# Mutational analysis of a minibinder against a LacI family regulator

The target was a LacI family DNA-binding transcriptional regulator from Eubacteriales: MAIKAKELAKKIGVSEATLSLVLNHKEGISQKTREKVTEQIMRMGYGYMFKNAAKMQGKSDKNILEAGTASAIEEKGYIGFVIYTDTGLFMENTPFFPLIIDGMDAMARNYSYRLLVINIKREMELQTKLGYIRESGCSGYIIYAPELPEDEVDALLGMPIPFVLLDKYFPGKNIDAVTLNNEQGIYIILQMLVGLGHKRIGYLGSGVDLQSFAERKDSYQRIMNRLGLPVEKEFFVDVGYPEPEAVNGVEALLRKHENLPTAFVTDNDCVAYGAIKALMNEGYSVPGDVSVVGFSDRPVCMYVVPNITTVRIPRARFGGEAVDLLIRKLLKNPYNDECNIKTEVSFELVMRDSAGPVSR

The starting design was an 80-residue minibinder: MNKFEPIEKIVEYNGHRYRVKVTGMSYPGKNRVVFPVEITDLDSEEASKYPLPVQLWYLVDEEVDSEDVLEEIVRLLFGR

Predicted structure:
């Protein structure tokens, strides 16, 4: 996806002349300006627009390579993305990872790194897992962490290789992480529902023990309290997972109670779909009688009727931020050894058909 | 429809034999091509039970084939 230099200059807020001087390694601006503009280009994912010394003078001109950035022409190494799976081709079984990996690869290439995806079976002995990571030849790792055992995290901390966790963090450990801003996601859902007139809003959980789901539940409670809206215990419940179990759990809930909230927030889109089916089976219209809001923007949101209103995970950005954080740890800078960083990536609201104005 | 023809190489490293096998090729997006690779330590009792799947992602414009991928993985892991 190519951007024109004029468009990039506008996005950064500099003249085309300034951008040209930066991209072509020419004199005419201060070093401070060059560094600032270069950082912006790299953060935005447009590092491919830099002229390489090799393209201008040939790849064998070592003096130009040494005068440029350390990574401007030469491949600097590999970043490993470690996934614990039971199967070989995770992309065929989960659409979540391909977009994440695409974002990781794009960001790695901006820094002249390559991405190596490493699939490790969960049941391997720990020393075998550590051996594969240690011997992969990567400069650092991103570890997909939602189901990673805590004792295996401790073992990774014992290795002299930098890493970043993806999609989970451990507040009691000295680890960098990139996660999703679940509080912000719940906030924009609740703000939208309040803006549609809803005052009684329930929460339907999956019952699955994940850090992200716990954060969503906690956020729902805090934000409802800040809005001055009641958290009704009978409508802040786990209903089951996967979708067939959620249908059963919501149907049971609906048969116990006649005075329902006008909207439900859910752990994710699968629970939302189960809730919609259960509501419709029991004679309610969605969104006419009850609004239902998902979370994640999984494909099911567009394959069912009503299409599911949800919040979208910015998957490529999520992956890219993990790589960016890791590479900044690998590069010497003034702050490398001061603290660990947790980066949170925000959600985007996606309005579809399962939520609408309050009717009661 | 052309079947993907797997290719492999046996590499000696630190006294062990490793099988490096490129097992497939796919297009997970409009400008990416991916080659799954399996790495087996043939001389480790425990590790030989668990071939290690890895993948390298390429841009379509890079025009790599399975032999290029095999060479890159061997170079990365074994310094060859």
């Amino acid at each position: 996806m190519a951007i024109k230099a004029k468009e990039l200059a506008k996005k950064i807020g500099v003249s085309e002349a300034t951008l040209s001087l930066v991209l072509n390694h020419k004199e005419g601006i201060s070093q401070k300006t060059r560094e600032k503009v270069t950082e912006q280009i790299m953060r935005m994912g447009y590092g491919y627009m830099f002229k390489n010394a090799a393209k201008m003078q040939g790849k064998s001109d070592k003096n130009i390579l040494e005068a440029g950035t350390a990574s401007a022409i030469e491949e600097k190494g590999y970043i490993g993305f470690v996934i614990y799976t039971d199967t070989g081709l995770f992309m065929e079984n989960t659409p979540f990872f391909p977009l994440i990996i695409d974002g990781m690869d794009a960001m790695a290439r901006n820094y002249s790194y390559r991405l190596l995806v490493i699939n490790i079976k969960r049941e391997m002995e720990l020393q075998t897992k550590l051996g594969y990571i240690r011997e992969s030849g990567c400069s650092g790792y991103i570890i997909y962490a939602p189901e990673l055992p805590e004792d295996e995290v401790d073992a990774l901390l014992g290795m002299p290789i930098p890493f970043v966790l993806l999609d989970k963090y451990f507040p009691g450990k000295n680890i960098d992480a990139v996660t999703l801003n679940n509080e912000q996601g719940i906030y924009i859902i609740l703000q939208m529902l309040v803006g549609l007139g809803h005052k009684r809003i329930g929460y339907l959980g999956s019952g699955v023990d994940l850090q992200s789901f716990a954060e969503r539940k906690d956020s729902y409670q805090r934000i409802m309290n800040r809005l001055g809206l009641p958290v009704e215990k009978e409508f802040f419940v786990d209903v089951g997972y996967p979708e067939p179990e959620a249908v059963n759990g919501v149907e049971a809930l609906l048969r116990k109670h006649e005075n329902l909230p006008t909207a439900f927030v859910t752990d994710n889109d699968c629970v939302a779909y189960g809730a919609i089916k259960a509501l419709m089976n029991e004679g309610y219209s969605v969104p006419g009688d009850v609004s239902v809001v998902g979370f994640s923007d999984r494909p099911v949101c567009m394959y069912v009727v009503p299409n599911i209103t949800t919040v979208r995970i910015p998957r490529a950005r999520f992956g890219g931020e993990a790589v960016d954080l890791l590479i900044r740890k690998l590069l010497k800078n003034p702050y490398n050894d001061e603290c660990n960083i947790k980066t949170e990536v925000s959600f985007e609201l996606v309005m579809r058909d399962s939520a609408g104005p309050v009717s009661r | 429809m052309n079947k993907f023809e797997p290719i492999e190489k046996i590499v000696e490293y630190n006294g062990h034999r490793y099988r490096v096998k490129v097992t497939g090729m796919s297009y997970p997006g409009k400008n990416r091509v991916v080659f799954p690779v399996e790495i087996t330590d043939l001389d480790s009792e425990e590790a030989s039970k668990y071939p290690l799947p890895v993948q390298l992602w390429y841009l379509v414009d890079e025009e790599v084939d399975s032999e290029d991928v095999l060479e890159e993985i061997v170079r990365l892991l074994f310094g060859r």

In the starting model, the binder's fourth strand paired with the target's backbone at Val117 and Asn119. Nonpolar binder side chains covered target Tyr78, Ile101, Leu116 and Ile118, while charged ones met target Asp102, Asp105, Arg109 and Arg114. All structures and outcomes were computational predictions, and nothing was measured at the bench. Each trial mutated the best binder so far, called the parent.

## Trial 1: p.Pro53Gln + p.Arg75Asn

Binder Pro53, in the fourth strand, lay against target Asn119 and shared a backbone hydrogen bond with it. Binder Arg75, in the second helix, had no stable partner. Predicted affinity decreased sharply, and the variant could not be placed reliably. Losing proline's rigidity may have unsettled the strand in this parent, although the trial did not separate the mutations.

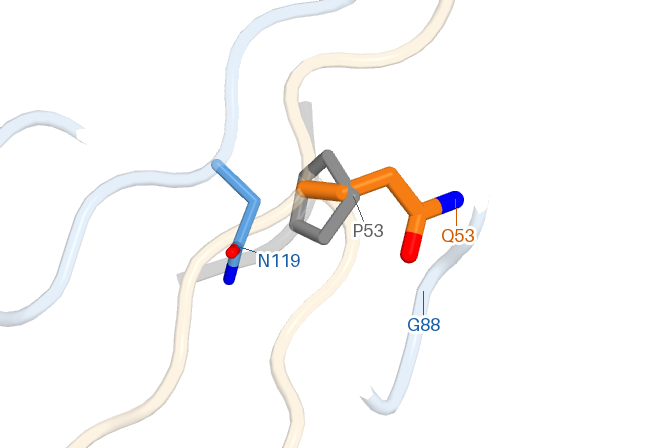
Binder p.Pro53Gln near target Gly88 and Asn119, overlaid on the parent's pose, with the old side chain gray, the new one orange and target residues blue. Dashes in these pictures mark polar contacts in a single prediction; only those that persist from model to model count as bonds in the text.

## Trial 2: p.Glu72Phe + p.Leu76Phe

In the binder's second helix, Glu72 hydrogen-bonded to target Tyr78 and formed a salt bridge with target Arg114, while Leu76 touched target Tyr78, Leu116 and Gly137. The pair was predicted to impair binding severely. No dependable pose emerged; lost polar contacts or crowding by the rings could have been responsible.

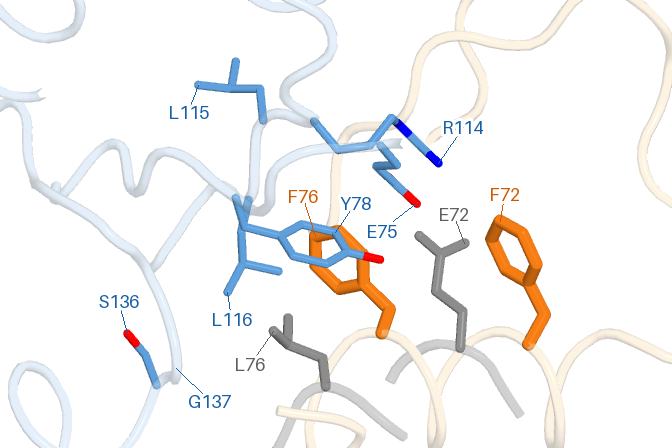
Binder p.Glu72Phe + p.Leu76Phe on the parent's pose, near target Tyr78, Arg114 and Leu116.

## Trial 3: p.Leu52Met + p.Trp57Lys

On the binder's fourth strand, Leu52 contacted target Ile118 and Tyr132, and Trp57 rested on target Pro98, Ile101 and Asp102. Predicted affinity was far lower, and the binding mode became uncertain. A charged lysine was probably a poor substitute for a broad ring on this partly nonpolar patch, though methionine may have contributed.

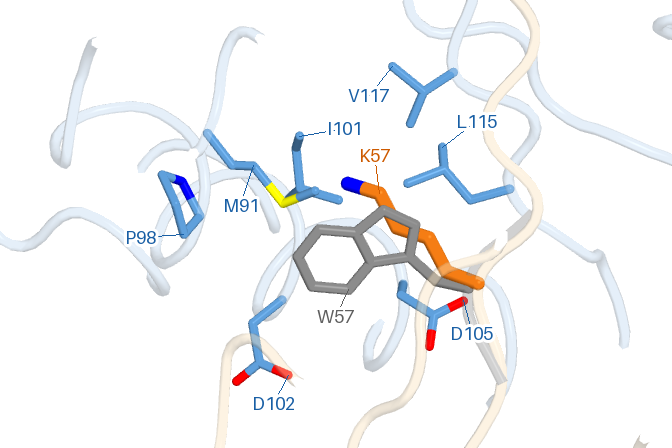
Binder p.Trp57Lys on the parent's pose, beside target Pro98, Ile101 and Asp102.

## Trial 4: p.Leu59Met + p.Glu72Ala

Binder Leu59, in the fourth strand, leaned on target Arg109, and binder Glu72 engaged target Tyr78 and Arg114. A large decrease in predicted affinity followed, with no reliable complex. Both variants lacking Glu72 had now fared badly, suggesting that its polar side chain mattered, but each carried another mutation.

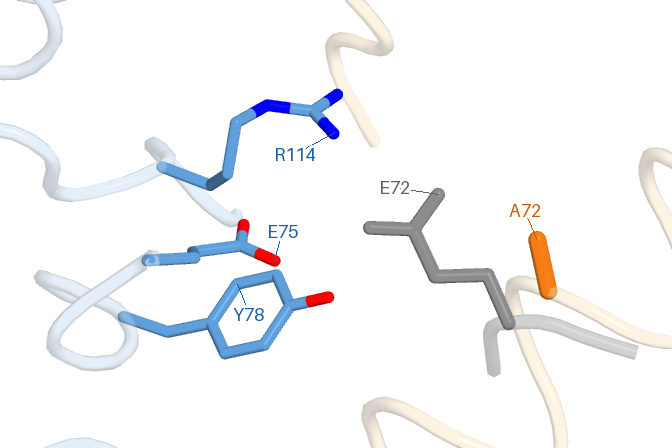
Binder p.Glu72Ala on the parent's pose, with target Glu75, Tyr78 and Arg114.

## Trial 5: p.Arg75Asn

Binder Arg75, which made no lasting target contact, was now mutated alone. Predicted affinity was essentially unchanged, and the parent was kept. The pose shifted, but asparagine likewise found no partner. The loss in trial 1 therefore seemed to stem from p.Pro53Gln or from the combination.

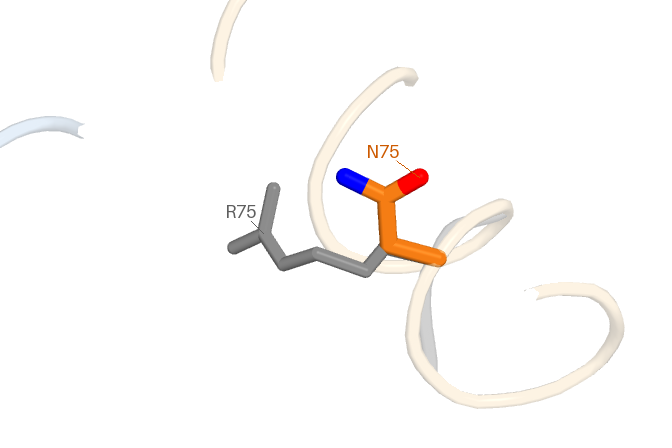
Binder p.Arg75Asn, with no target residue near enough to draw.

## Trial 6: p.Arg32Lys + p.Leu52Tyr

Binder Arg32, in the third strand, formed salt bridges with target Asp102 and Asp105, while binder Leu52 touched target Ile118 and Tyr132. Predicted affinity decreased. Lysine kept the bridges, and tyrosine kept the packing while adding a hydrogen bond to the backbone of target Tyr132. However, the pose shifted, separating binder Tyr50 from target Met124 and binder Trp57 from target Pro98. These losses may have outweighed the new bond.

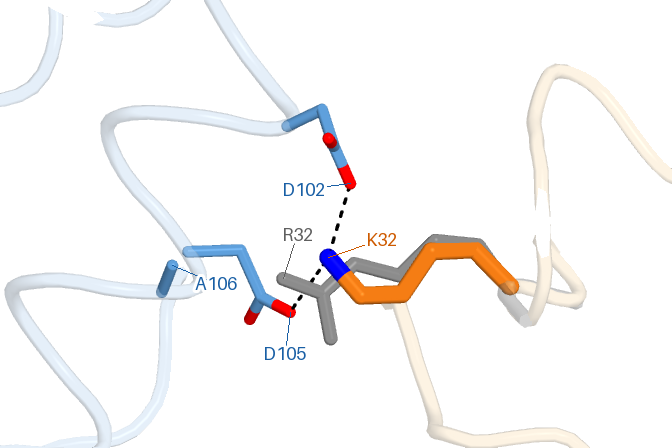
Binder p.Arg32Lys with target Asp102, Asp105 and Ala106.

## Trial 7: p.Lys9Arg + p.Leu77Phe

Binder Lys9, in the first strand, had no consistent target contact; binder Leu77, in the second helix, touched target Ser136. Predicted affinity increased, and this variant became the parent. In a shifted pose, binder Phe77 reached target Leu116 and Glu135 as well as Ser136, whereas binder Arg9 remained unengaged. The ring's wider coverage was a plausible explanation, although neither mutation was tested alone.

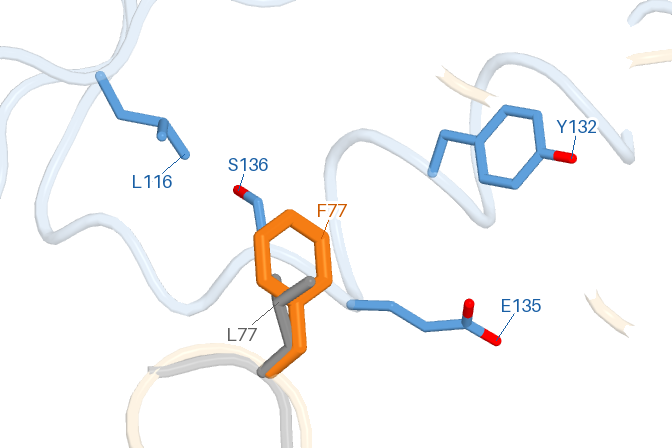
Binder p.Leu77Phe among target Leu116, Tyr132, Glu135 and Ser136.

## Trial 8: p.Glu46Asn + p.Pro53Val

Binder Glu46, in the first helix, lay against target Glu125 and hydrogen-bonded to its backbone despite their like charges. Binder Pro53 paired with target Asn119. Predicted affinity was much lower, and no trustworthy pose was found. Any relief of charge repulsion was apparently outweighed, perhaps by disturbed strand pairing or the loss of glutamate's reach.

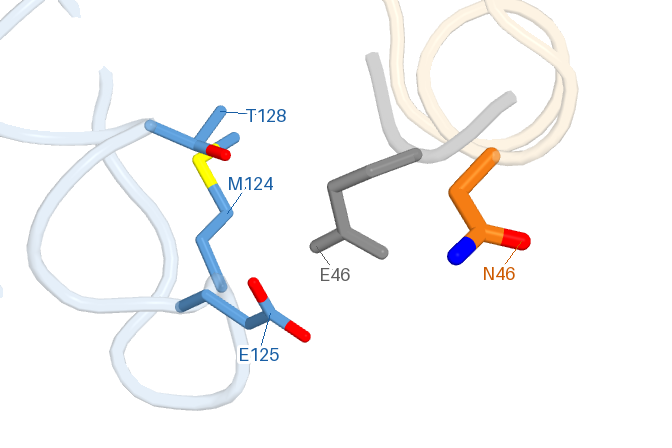
Binder p.Glu46Asn on the parent's pose, near target Met124, Glu125 and Thr128.

## Trial 9: p.Asp68Glu

Binder Asp68 sat in the second helix without a steady target partner. Lengthening it left predicted affinity about the same, so the parent stayed. Glutamate also made no stable contact. The shifted pose lost the packing of binder Trp57 on target Asp102 and the salt bridge from binder Glu72 to target Arg114, suggesting that neither was essential.

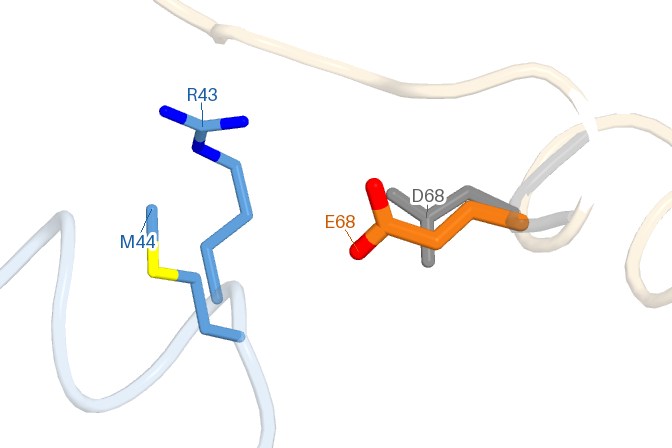
Binder p.Asp68Glu with target Arg43 and Met44.

## Trial 10: p.Pro53Leu

Binder Pro53, the partner of target Asn119, was replaced on its own. The mutation was predicted to impair binding greatly. The binder adopted a different pose, in which the backbone of its Leu53 bonded to target Val117 instead. Position 53 thus appeared to influence how the strands aligned.

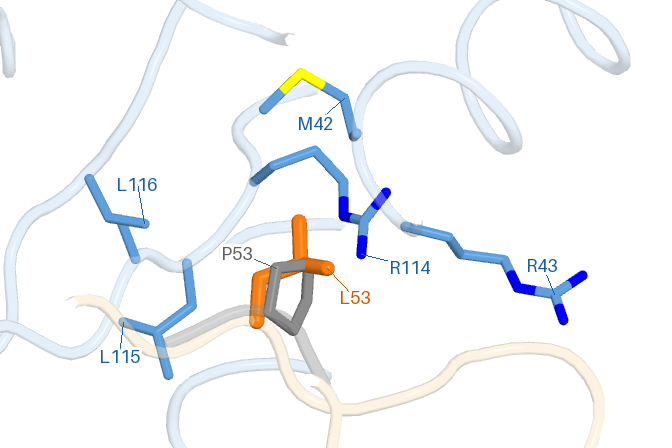
Binder p.Pro53Leu in the variant's pose, near target Arg114, Leu115 and Leu116.

## Trial 11: p.Leu59Asp + p.Asp65Leu

Binder Leu59 rested against target Arg109, while binder Asp65 occupied a loop with no persistent contact. Predicted affinity decreased steeply, leaving no reliable pose. Although aspartate might have paired with the arginine, it offers little nonpolar surface and generally suits strands poorly. Placing leucine in the loop could also have been costly.

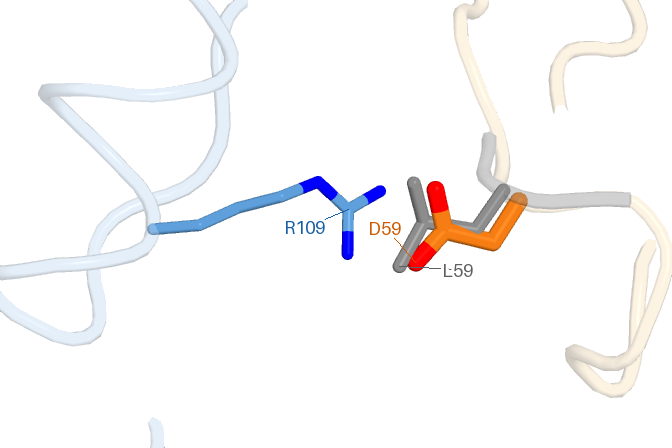
Binder p.Leu59Asp on the parent's pose, beside target Arg109.

## Trial 12: p.Tyr50Trp

Binder Tyr50, in a loop, lay on target Glu123 and Met124. There was no appreciable change in predicted affinity, and the mutation was not retained. Tryptophan preserved that packing, and its backbone hydrogen-bonded to target Tyr132. Either aromatic ring seemed adequate for this surface.

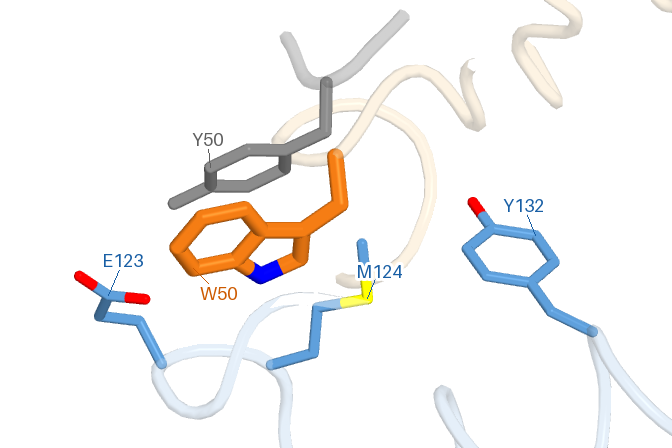
Binder p.Tyr50Trp with target Glu123, Met124 and Tyr132.

## Trial 13: p.Ala47Gly

Binder Ala47, in the first helix, only grazed target Thr128 and Tyr132. Predicted affinity was higher with glycine, which was carried forward. The pose shifted, and the new residue merely brushed target Tyr132. The contacts did not explain the gain, though removing the methyl group may have let nearby residues settle differently.

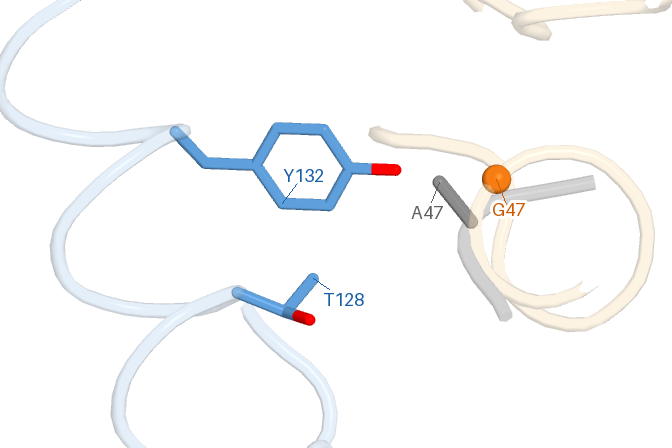
Binder p.Ala47Gly near target Thr128 and Tyr132.

## Trial 14: p.Pro36Ala + p.Pro53Gln

Binder Pro36, in the third strand, had no regular target contact, while binder Pro53 still touched and hydrogen-bonded to target Asn119. Together the mutations were predicted to improve binding, and both entered the parent. Glutamine kept the backbone bond without the packing. As the pose shifted, binder Arg32 moved away from the like-charged target Arg109, and binder Glu46 lost a hydrogen bond to target Thr128.

The same glutamine had accompanied a large loss in trial 1, so its effect probably depended on context. Removing binder Pro36 may have regularized the sheet, or the mutations retained earlier may have helped accommodate it.

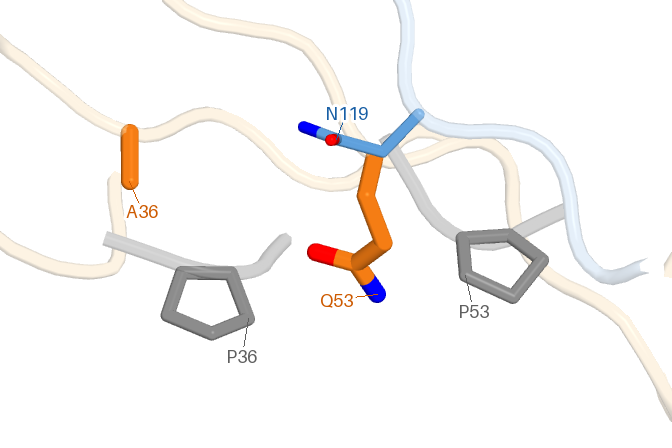
Binder p.Pro36Ala + p.Pro53Gln with target Asn119.

## Trial 15: p.Tyr50Val + p.Asp61Trp

Both residues lay in binder loops, Tyr50 against target Lys121, Glu123 and Met124, and Asp61 against target Ile3. Predicted affinity was far lower. Valine lost target Glu123 and a backbone hydrogen bond to target Tyr132, while tryptophan met target Ala53 instead of Ile3. In the shifted pose, binder Glu46 lost its bond to target Glu125 and its packing on target Thr128, and target Ile118 exchanged binder Val54 for Leu52. Either the smaller valine or the bulky tryptophan could have driven this rearrangement.

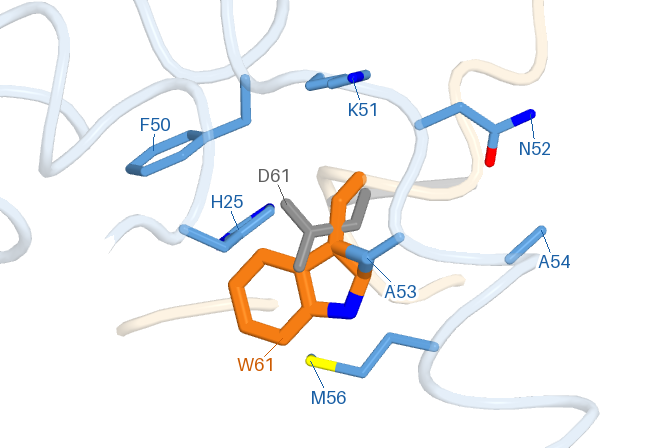
Binder p.Asp61Trp near target Phe50, Lys51, Asn52 and Ala53.

## Trial 16: p.Leu76Ile

Binder Leu76 contacted target Tyr78 and Leu116 from the second helix. Predicted affinity held roughly steady, and the parent was retained. Isoleucine made the same contacts, suggesting that this patch accepted either shape of medium-sized aliphatic side chain.

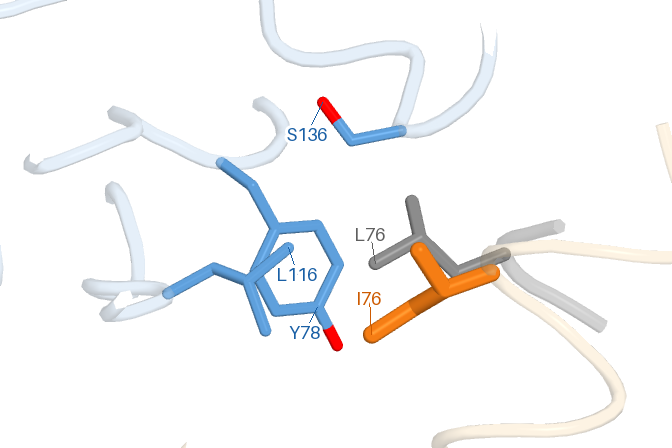
Binder p.Leu76Ile with target Tyr78, Leu116 and Ser136.

## Trial 17: p.Leu59Met

In this parent, binder Leu59 touched target Tyr46 and Arg109. Methionine made little difference to predicted affinity and was not adopted. It kept those contacts and reached target Gly45, while binder Trp57 gained contact with target Asp105. This tolerance pointed to p.Glu72Ala as the likelier cause of the loss in trial 4, although the parents differed.

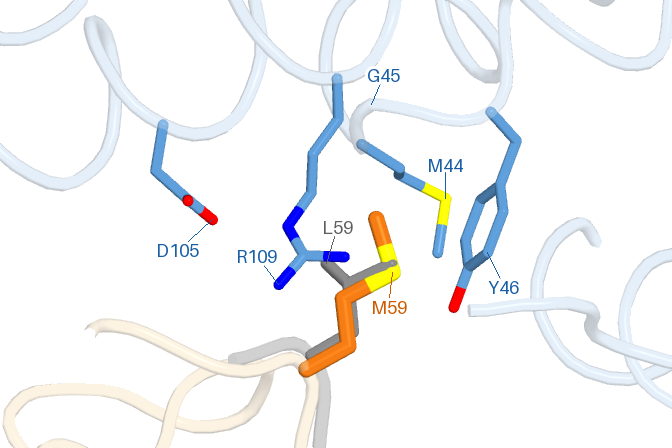
Binder p.Leu59Met near target Gly45, Tyr46 and Arg109.

## The final design and what the predictions favored

The best design came from trial 14 and carried p.Lys9Arg + p.Pro36Ala + p.Ala47Gly + p.Pro53Gln + p.Leu77Phe. Its predicted affinity was far higher than that of the starting design, and its interface was modelled with confidence.

Its sequence was: MNKFEPIERIVEYNGHRYRVKVTGMSYPGKNRVVFAVEITDLDSEEGSKYPLQVQLWYLVDEEVDSEDVLEEIVRLFFGR

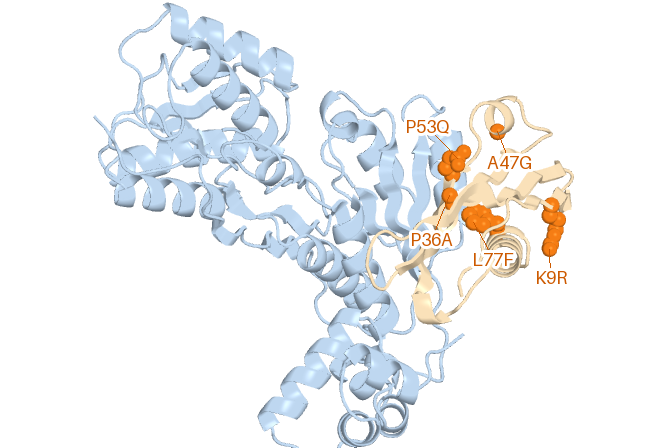
The final complex, with the target pale blue, the binder pale orange and side chains that differ from the start as orange spheres.

The predictions favored a binder strand paired with the backbone of target Val117 and Asn119 and supported by nonpolar side chains. Binder Leu52, Val54 and Leu56 together covered target Tyr132, Ile118 and Leu116, and binder Trp57 lay on target Pro98 and Ile101. Around this core, the favored binders had an aromatic ring at 50, leucine or methionine at 59, leucine or isoleucine at 76 and glycine at 47. Phenylalanine at 77, introduced alongside Arg9, extended the packing.

Polar residues complemented these contacts: binder Arg32 faced target Asp102 and Asp105, binder Glu62 paired with target Arg109, and binder Glu72 and Glu46 hydrogen-bonded to target Tyr78 and the Glu125 backbone, respectively.

On the evidence of paired mutations only, the predictions argued against removing binder Glu72, placing lysine at 57 or aspartate at 59, or shrinking residue 50 while enlarging 61. Binder position 53 called for the most care: leucine alone was strongly disfavored, valine appeared only in a disfavored pair, and glutamine was favored only alongside Ala36 in a later parent, where the pairing with target Asn119 survived.